Variants of an antibody Fv against an MgtE domain-containing protein

The target came from the magnesium transporter MgtE intracellular domain-containing protein of Oscillibacter.

Target sequence: MDDKTRQTINQLNQDPATVQRLLTSQDGRRLVEMMTQANGGAAMQQAAMSAMRGDSARITQMINQLMQSPEGAALVERINQATQK

Starting Fv: VH: EVQLVESGGDLVKPGGSLKLSCAASGFTFSSDWMSWVRQTPDKRLEWVATIYDDGNEKYYPDTVKGRFTISRDNAKNTLYLQMSSLKSEDTAMYYCTRNPDTDISTDEVYGYWGQGTSVTVSS VL: NIMMTQSPSSLAVSAGEKVTMNCKSSQSENPFEDYFAIHAWYQQKPGQSPKLLIYWYSTRNSGVPDRFTGSGSGTDFTLTISSVQTEDLAVYYCHQDSFKLRWTFGGGTKLEIK

Modelled complex:
């Protein structure tokens, strides 16, 4: 995982308003859709709940796997750029 | 200024076909997911279709699946709804709408609906 | 399968009065999808198309007056107008934007000013 993506995850953990904007946004909803398709709904729910409690290891692993595809990498880059404004 | 202008509504007979258009301006149409929503004469709102920005993914409720096709031409900034096998219950005002979308970098939300185009299915 | 029950279907009040309208959605079989659903309120004035007032239960859209307040959580959510004005004459619709892009609207609440 690159440093820019790690910084984005850290910013989201500290900024609930930006998380709401992400989850309302097309890119954020696409990210959740792709991760859910790849990992299953139950696993995604567990990863999201863990991240909300400060343990983002599983969600980070899911993002790393997503970034191995060109589509996933492009999506994550768009989210990084918009979040780190 | 964001503008969505629907056209192509008409009076058609049951079993007929009709293609609606929505001309978009004032935003980057090719980057946005788009939807059709209809309002029936009793004023109820019903979702009809959604299409992703690149046109590759399309979603419909069971009430129209197999009869309606959403499509887009990003070069012309135009959204379409092809309707076939029309029934009297398809009579409605049809709106194209840009999904509520929060730019991650701003706190503004852009959920715009056009003015609608009227479809009447009657013998 | 998701149903939206909106109440009341109509209200008539005097200007300056407080109104509250309610919406209840059925739960989906997958709570994960409910967690990411967006719950919203739309206003449709006579002769106009619907306009977004509130999303994420309680976040006002840009330009919406602060007399409009959304609240709630889970399947139950409300719209409150603290001091109704004559220009608030409209039909109000609750709305759920499902995580899987299935949109469901409530039946509407018609607000009239006496």
């Amino acid at each position: 995982m690159d440093d820019k993506t790690r910084q984005t995850i850290n910013q989201l953990n500290q900024d609930p308003a930006t998380v709401q904007r992400l989850l309302t946004s097309q890119d954020g909803r696409r990210l959740v859709e792709m991760m859910t398709q790849a990992n299953g709904g139950a696993a995604m729910q567990q990863a999201a709940m863990s991240a909300m409690r400060g343990d983002s290891a599983r969600i980070t692993q899911m993002i790393n796997q997503l970034m191995q595809s060109p589509e996933g990498a492009a999506l994550v880059e768009r989210i990084n750029q918009a979040t780190q404004k | 200024e964001v503008q969505l202008v629907e056209s192509g509504g008409d009076l058609v007979k049951p079993g007929g076909s009709l293609k609606l258009s929505c001309a978009a301006s004032g935003f980057t149409f090719s980057s946005d997911w788009m939807s059709w929503v209809r309002q029936t004469p009793d004023k109820r709102l019903e979702w009809v279709a959604t299409i992703y920005d690149d046109g590759n993914e399309k979603y419909y409720p069971d009430t129209v699946k197999g009869r309606f096709t959403i499509s887009r031409d990003n070069a012309k900034n135009t959204l379409y709804l092809q309707m076939s096998s029309l029934k009297s219950e398809d009579t409605a005002m049809y709106y194209c709408t840009r999904n509520p979308d929060t730019d991650i970098s701003t706190d503004e939300v852009y959920g715009y609906w056009g003015q609608g185009t009227s479809v009447t299915v009657s013998s | 399968n998701i149903m939206m029950t909106q109440s009341p279907s109509s209200l008539a009040v005097s200007a300056g009065e407080k109104v509250t309208m309610n919406c209840k959605s059925s739960q989906s079989e997958n709570p994960f999808e409910d967690y990411f659903a967006i719950h919203a309120w739309y206003q449709q004035k006579p002769g106009q198309s619907p306009k977004l007032l509130i999303y994420w239960y309680s976040t006002r859209n840009s330009g919406v007056p602060d007399r409009f307040t959304g609240s709630g959580s889970g399947t139950d959510f409300t719209l409150t107008i603290s001091s109704v004005q004559t220009e608030d004459l409209a039909v109000y619709y609750c709305h759920q934007d499902s995580f899987k892009l299935r949109w469901t609207f409530g039946g509407g609440t018609k607000l009239e000013i006496k």

The site was largely helical, comprising a stretch from Thr18 to Ala48 together with Glu71 and residues near the C-terminus, and it mixed charged, polar and apolar side chains. Binder residues are marked VH or VL, unmarked residues belong to the target, and numbering is sequential along each chain. All structures and binding outcomes were computed rather than measured. Each variant was made from, and compared with, the best design so far, called the template.

1. With VH threonine 102 to phenylalanine and VH aspartate 107 to asparagine, predicted binding remained about the same. The replacements added an aromatic ring to CDR-H3 and removed a negative charge. Neither the starting Fv nor the variant could be placed reliably on the target, so no contacts could be assigned. The starting Fv remained the template.

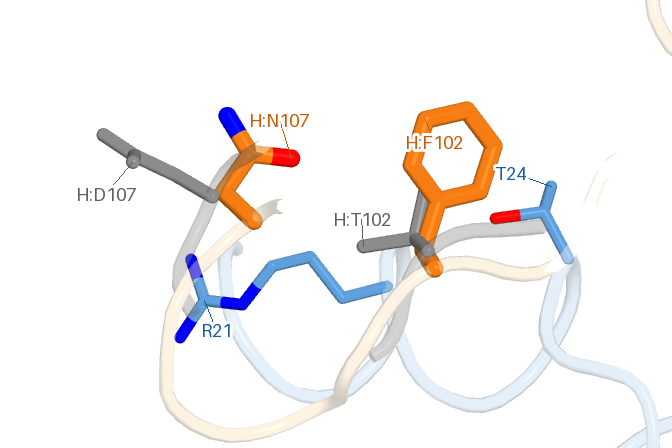
VH threonine 102 to phenylalanine and VH aspartate 107 to asparagine, with old side chains gray, new ones orange, and target Arg21 and Thr24 blue. Throughout, dashed lines are the polar contacts of just the one model drawn; the discussion ignores those that don't recur across predictions.

2. The variant combining VH tryptophan 33 to tyrosine, VH tyrosine 59 to proline, VL isoleucine 38 to valine and VL tryptophan 56 to leucine was predicted to bind worse and was dropped. Side chains shrank in the first and second CDRs of both chains. With the binding mode uncertain before and after, the loss could not be traced to any one of them.

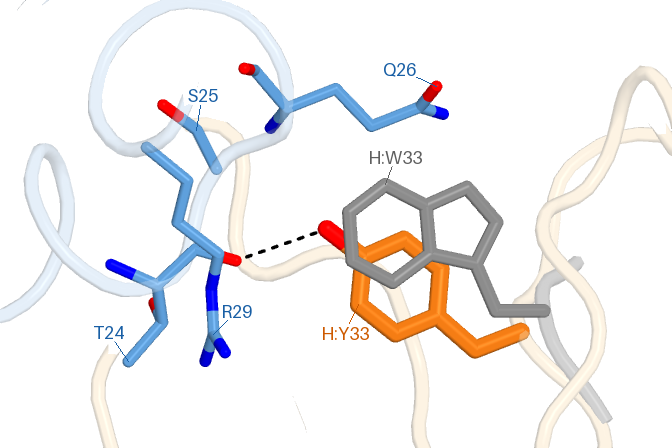
VH tryptophan 33 to tyrosine near target Thr24, Ser25, Gln26 and Arg29, with the old binder laid onto the new pose.

3. VH isoleucine 104 to phenylalanine left the Fv about as potent a binder as the template in the prediction. This CDR-H3 position stayed hydrophobic while becoming aromatic, but the complex remained poorly defined, and isoleucine was retained.

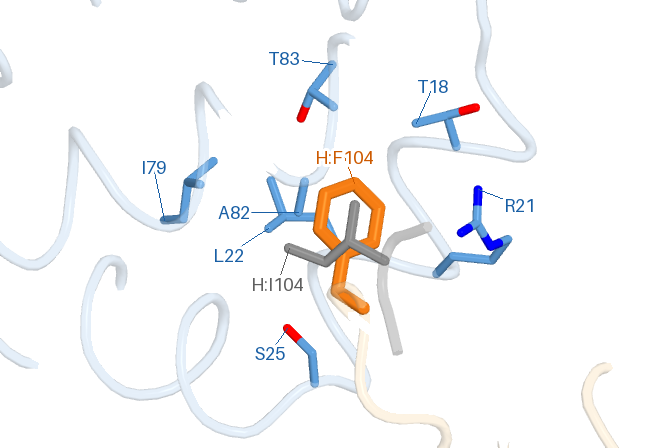
VH isoleucine 104 to phenylalanine, with target residues including Arg21, Leu22, Ser25 and Ala82.

4. For VH aspartate 103 to tyrosine, the computed verdict was weaker binding. A small acid in CDR-H3 gave way to a bulky neutral ring. No trustworthy geometry was available to explain the decline, and the replacement was discarded.

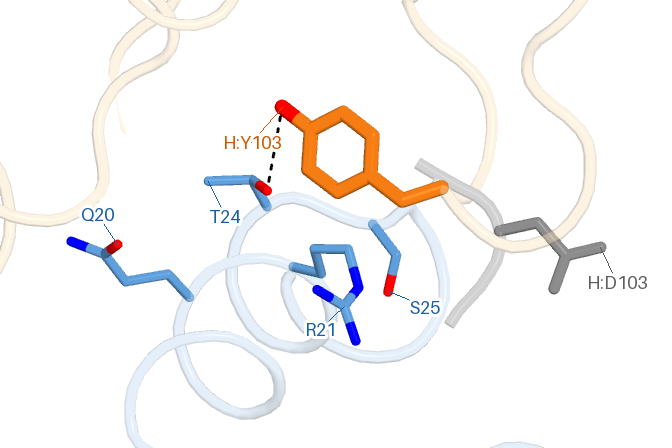
VH aspartate 103 to tyrosine, with target Gln20, Arg21, Thr24 and Ser25.

5. As a result of VH aspartate 101 to tyrosine and VL aspartate 97 to glycine, predicted affinity fell. CDR-H3 and CDR-L3 each gave up a carboxylate. One or both acids may have been useful, although neither complex was modelled firmly enough to show how. Both aspartates stayed.

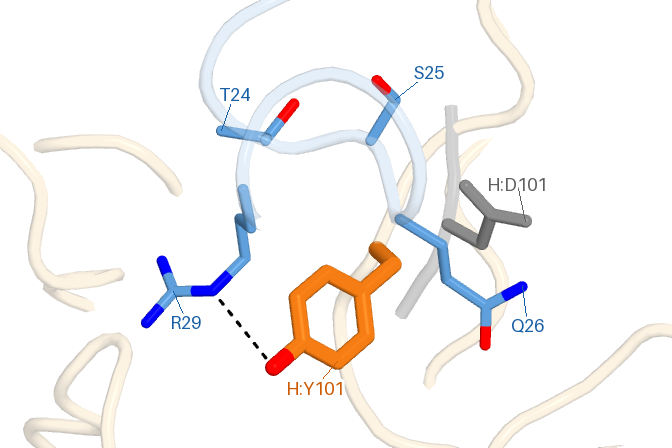
VH aspartate 101 to tyrosine, with target Thr24, Ser25, Gln26 and Arg29.

6. Once VL phenylalanine 32 to isoleucine and VL threonine 59 to asparagine were introduced, binding was expected to increase, and the variant became the template. A credible binding mode now emerged. VL Ile32, in CDR-L1, rested against Gly41, Met44 and Gln45, while VL Asn59, in CDR-L2, only grazed Gln20. The branched aliphatic side chain may have fitted this helical surface better than the ring, but neither replacement was tested alone.

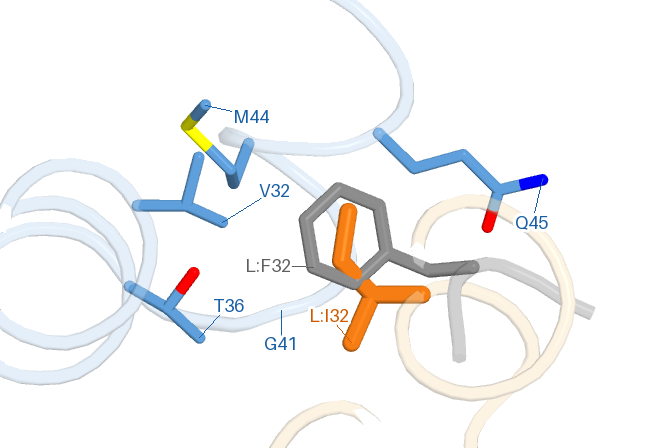
VL phenylalanine 32 to isoleucine, with target Val32, Thr36, Gly41, Met44 and Gln45.

7. With VH serine 105 to glutamate, VL tyrosine 35 to phenylalanine, VL isoleucine 38 to leucine and VL asparagine 59 to threonine, predicted binding deteriorated sharply. In the template, VL Ile38 lay against Thr24 and Arg29, and VL Tyr35 against Ala48. VH Ser105 skimmed Arg21, Ala82 and Lys85, as VL Asn59 did Gln20. The variant had no dependable placement, which left the cause unresolved, and it was set aside.

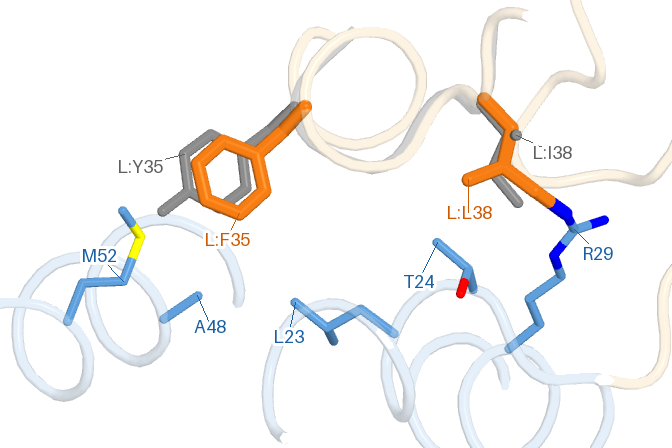
VL tyrosine 35 to phenylalanine and VL isoleucine 38 to leucine, with target Leu23, Thr24, Arg29, Ala48 and Met52.

8. The VL phenylalanine 36 to aspartate variant was modelled as a poorer binder and was dropped. The CDR-L1 ring had covered an apolar patch formed by Leu23, Val32 and Met44, and without it the binding mode became uncertain. A short carboxylate probably could neither fill that space nor recover the cost of shedding water there.

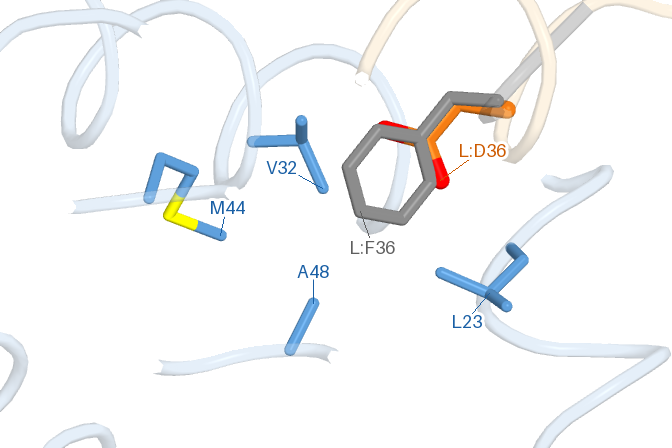
VL phenylalanine 36 to aspartate, with target Leu23, Val32, Met44 and Ala48.

9. VL leucine 101 to serine made the Fv a more potent binder in the prediction and was carried forward. The CDR-L3 leucine had made no consistent contact, and the serine merely brushed Glu33, but the neighbouring VL Lys100 gained a backbone hydrogen bond to that glutamate. Hydrogen bonds from VH Tyr59 to Glu33 and from the VL Phe99 backbone to Arg29 were lost, as was packing between VH Trp33 and Arg29. The benefit was perhaps an indirect adjustment of the loop, since these mixed changes did not clearly explain it.

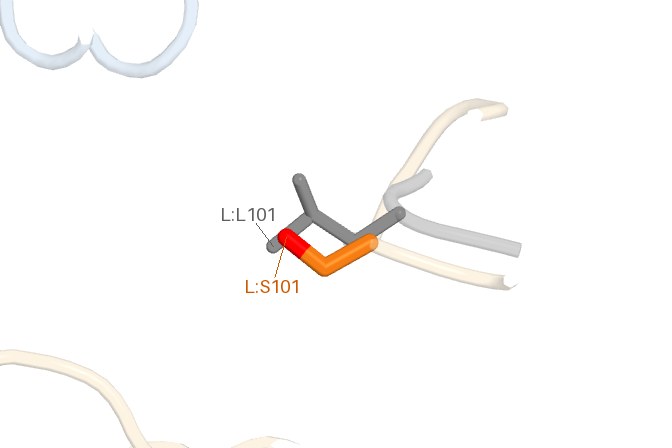
VL leucine 101 to serine, with no target residue near enough to be drawn.

10. For VH tyrosine 52 to phenylalanine, the computed verdict was much weaker binding. The CDR-H2 tyrosine had lain against Arg30 and Glu33 and formed a hydrogen bond to Glu33. With phenylalanine, the Fv could no longer be positioned with confidence. Because only the hydroxyl had been removed, its bond to the carboxylate appeared to be an important anchor. Tyrosine was retained.

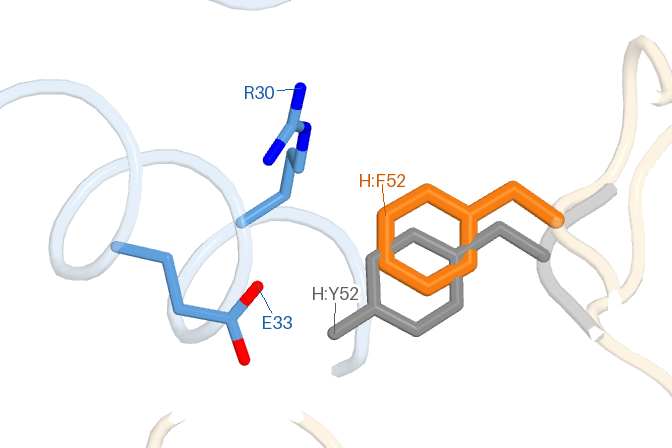
VH tyrosine 52 to phenylalanine, with target Arg30 and Glu33.

11. As a result of VH threonine 102 to tryptophan, predicted affinity was essentially neither gained nor lost. The threonine had hydrogen-bonded to Thr24 and to the backbone of Arg21 and Ser25, whereas the indole simply lay across these residues. VH Ile104 and VH Thr106 lost backbone bonds to Arg21, but VH Asp101 gained a bond to the Gln26 backbone, VH Trp33 met Arg29 again, and VL Ile32 reached Thr36. The gains apparently offset the losses, and the template stood.

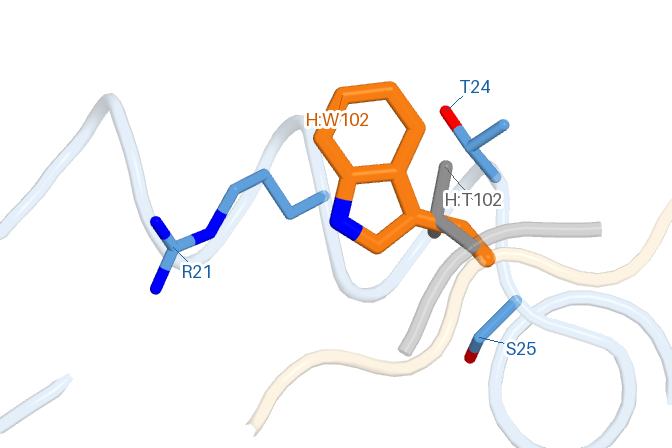
VH threonine 102 to tryptophan, with target Arg21, Thr24 and Ser25.

12. Once VH threonine 102 to serine and VH aspartate 107 to glycine were made, binding was expected to increase, and both entered the template. Serine preserved the packing and hydrogen bonds with Thr24, though not the bonds to the Arg21 and Ser25 backbone. Glycine gave up a salt bridge to Arg21, and VH Thr106 lost its backbone bond to that residue, while VH Asp101 gained one to the Gln26 backbone. A more flexible CDR-H3 may have settled more favorably, but the contacts alone did not account for the gain.

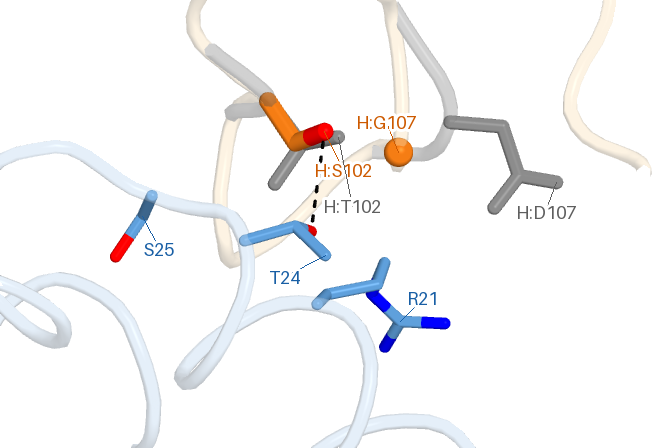
VH threonine 102 to serine and VH aspartate 107 to glycine, with target Arg21, Thr24 and Ser25.

13. With VH glutamate 57 to glutamine and VH aspartate 103 to tryptophan, predicted binding deteriorated greatly, and neither was kept. In CDR-H2, the glutamate's salt bridge to Arg30 disappeared, and glutamine found no stable partner. The tryptophan, like the aspartate, made only marginal contact with Arg21. Beside it, VH Ser102 exchanged its main-chain bond with Thr24 for a bond to the Arg21 backbone. The bulky ring may have disturbed CDR-H3, although the two replacements were not separated.

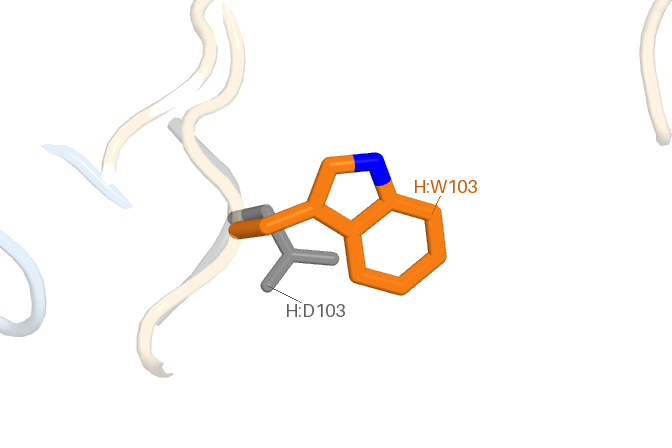
VH aspartate 103 to tryptophan, with no target residue within drawing distance.

14. The variant combining VH glutamate 57 to serine, VH serine 102 to threonine, VL tyrosine 35 to glutamine and VL phenylalanine 99 to tyrosine was predicted to bind better and became the template. VL Tyr35 had by then only skimmed Ala48 and Met52, whereas the glutamine, whose amide can both donate and accept, hydrogen-bonded to Gln45 and the Gly41 backbone. VH Thr102 held on to Thr24 and added packing against Arg21, to which the VH Ser105 backbone now bonded. VL Tyr99 kept contact with Glu33 and Thr36 but not Val32. No single replacement could be credited, but the salt bridge from VH position 57 to Arg30, absent with serine, appeared dispensable.

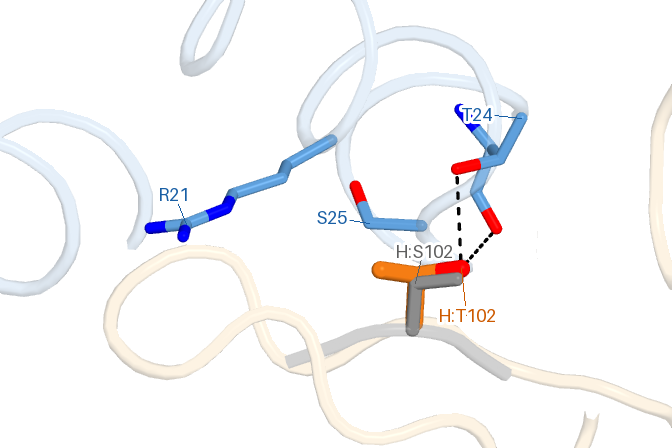
VH serine 102 to threonine, with target Arg21, Thr24 and Ser25.

15. VH serine 105 to glutamate left modelled binding about as strong as the template's and was not adopted. The hydrogen bond to Arg21 survived, presumably because it came from the binder's backbone. Packing against Lys85 was lost with no salt bridge in its place, while VH Pro100 gained a backbone bond to Gln26. Nearby positive charges thus did not seem to reward an added acid.

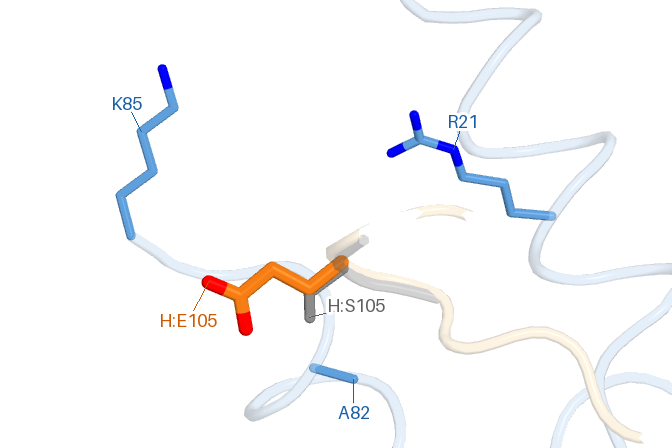
VH serine 105 to glutamate, with target Arg21, Ala82 and Lys85.

16. For VH tryptophan 33 to aspartate, VH isoleucine 104 to tryptophan, VL isoleucine 32 to tyrosine and VL tryptophan 56 to histidine, the computed verdict was far weaker binding. In CDR-H1, VH Asp33 kept contact with Gln26 and formed a salt bridge to Arg30, but lacked the indole's packing against Arg29 and Arg30. VL His56 lost Gln20, and VH Thr102 lost its main-chain bond with Thr24. VH Trp104 reached further, to Thr18, Ile79 and Thr83, and VL Tyr32 added Gln45. The new contacts apparently did not make up for those lost, and the variant was discarded.

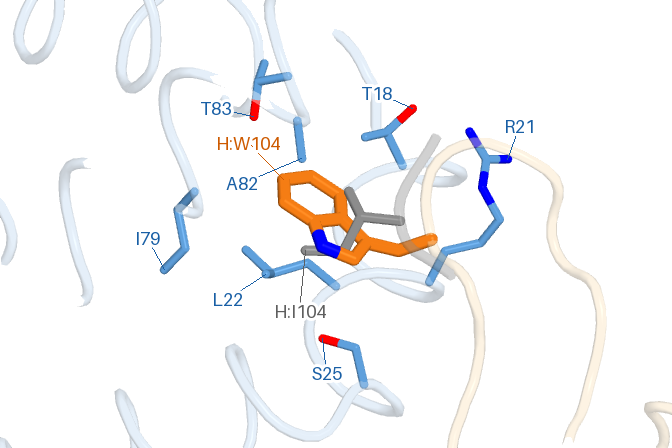
VH isoleucine 104 to tryptophan, with target residues including Thr18, Arg21, Leu22, Ile79 and Thr83.

17. As a result of VH tyrosine 52 to histidine and VH aspartate 103 to tryptophan, much predicted affinity was lost, and the template stood. The variant had no well-defined binding mode. The shorter histidine may have failed to reproduce the tyrosine's contacts with Arg30 and Glu33. However, although VH Asp103 scarcely reached Arg21, every variant with an aromatic residue there had fared worse, so either replacement could have been responsible.

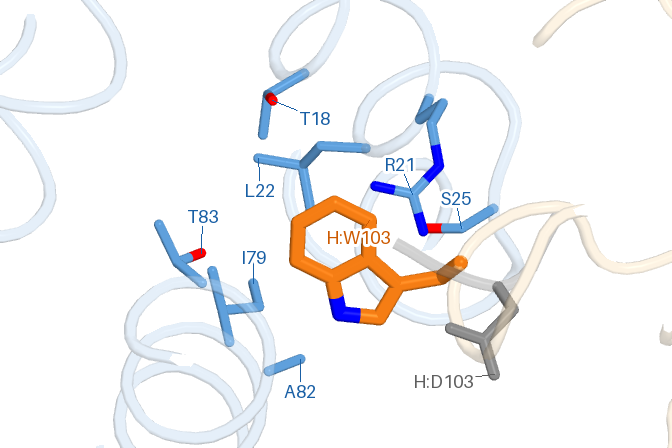
VH aspartate 103 to tryptophan, with target residues including Thr18, Arg21, Leu22 and Ser25.

18. Once VH tryptophan 33 to aspartate, VH glycine 107 to phenylalanine, VL glutamine 35 to histidine and VL lysine 100 to asparagine were combined, binding was expected to decrease steeply, and none was kept. VL His35 lost the hydrogen bonds to Gly41 and Gln45, and VL Asn100 lost the backbone bond to Glu33. VH Asp33 again traded packing against Arg29 and Arg30 for a salt bridge. Further gains, including VH Asp53 pairing with Arg30 and VH Phe107 leaning on Arg21, seemed insufficient to compensate, though the individual effects could not be distinguished.

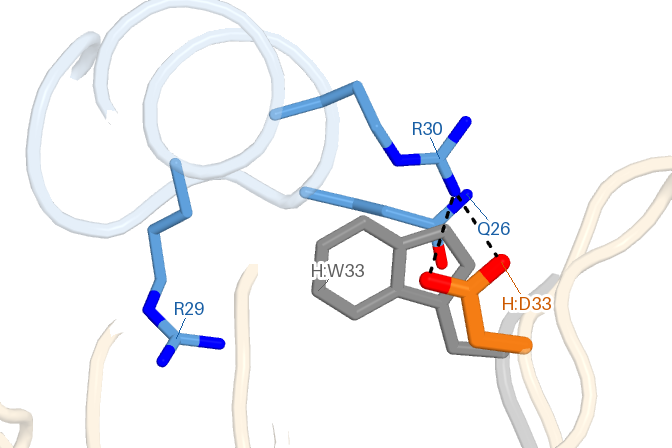
VH tryptophan 33 to aspartate, with target Gln26, Arg29 and Arg30.

The best design overall was variant 14, which had a confidently modelled interface and was predicted to bind far better than the starting Fv. It differed from the start by VH Ser57 and VH Gly107, and by VL Ile32, VL Gln35, VL Asn59, VL Tyr99 and VL Ser101.

Final Fv: VH: EVQLVESGGDLVKPGGSLKLSCAASGFTFSSDWMSWVRQTPDKRLEWVATIYDDGNSKYYPDTVKGRFTISRDNAKNTLYLQMSSLKSEDTAMYYCTRNPDTDISTGEVYGYWGQGTSVTVSS VL: NIMMTQSPSSLAVSAGEKVTMNCKSSQSENPIEDQFAIHAWYQQKPGQSPKLLIYWYSNRNSGVPDRFTGSGSGTDFTLTISSVQTEDLAVYYCHQDSYKSRWTFGGGTKLEIK

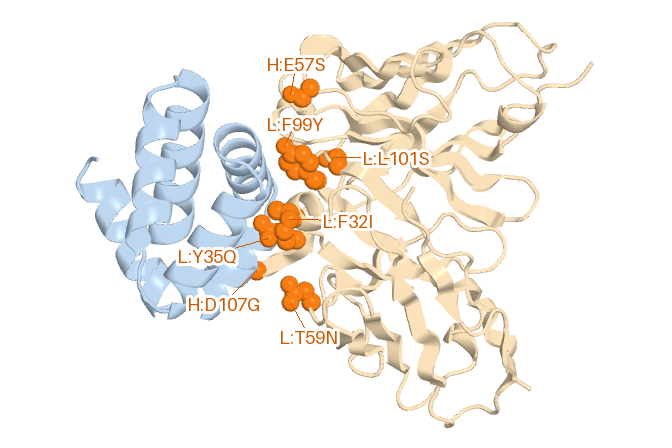
The whole final complex, with the target pale blue, the binder pale orange, and side chains that differ from the start as orange spheres.

The predictions most clearly favored two side chains, each tested by a single replacement: tyrosine at VH 52, offering a hydroxyl to Glu33, and a hydrophobic ring at VL 36, covering Val32 and Met44. With less direct support, they favored tryptophan at VH 33 across Gln26, Arg29 and Arg30, and aspartates at VL 97 and VH 101 for Arg29 and the Gln26 backbone, respectively. Isoleucine at VL 32 and glutamine at VL 35 appeared to suit the helix around Gly41, while VL Ile38 and VL Trp56 supplied packing around Thr24. CDR-H3 gripped Arg21 and Thr24 largely through its backbone, accepting threonine, serine or tryptophan at VH 102 and placing a hydrophobic side chain at VH 104 against Leu22 and Ala82.

The predictions disfavored removing the hydroxyl at VH 52, placing an acid on the apolar patch, and putting an aromatic ring at VH 103. Combinations that exchanged VH Trp33 for aspartate also fared poorly. Despite the site's arginines, the models generally favored well-fitted packing and hydrogen bonds over additional salt bridges.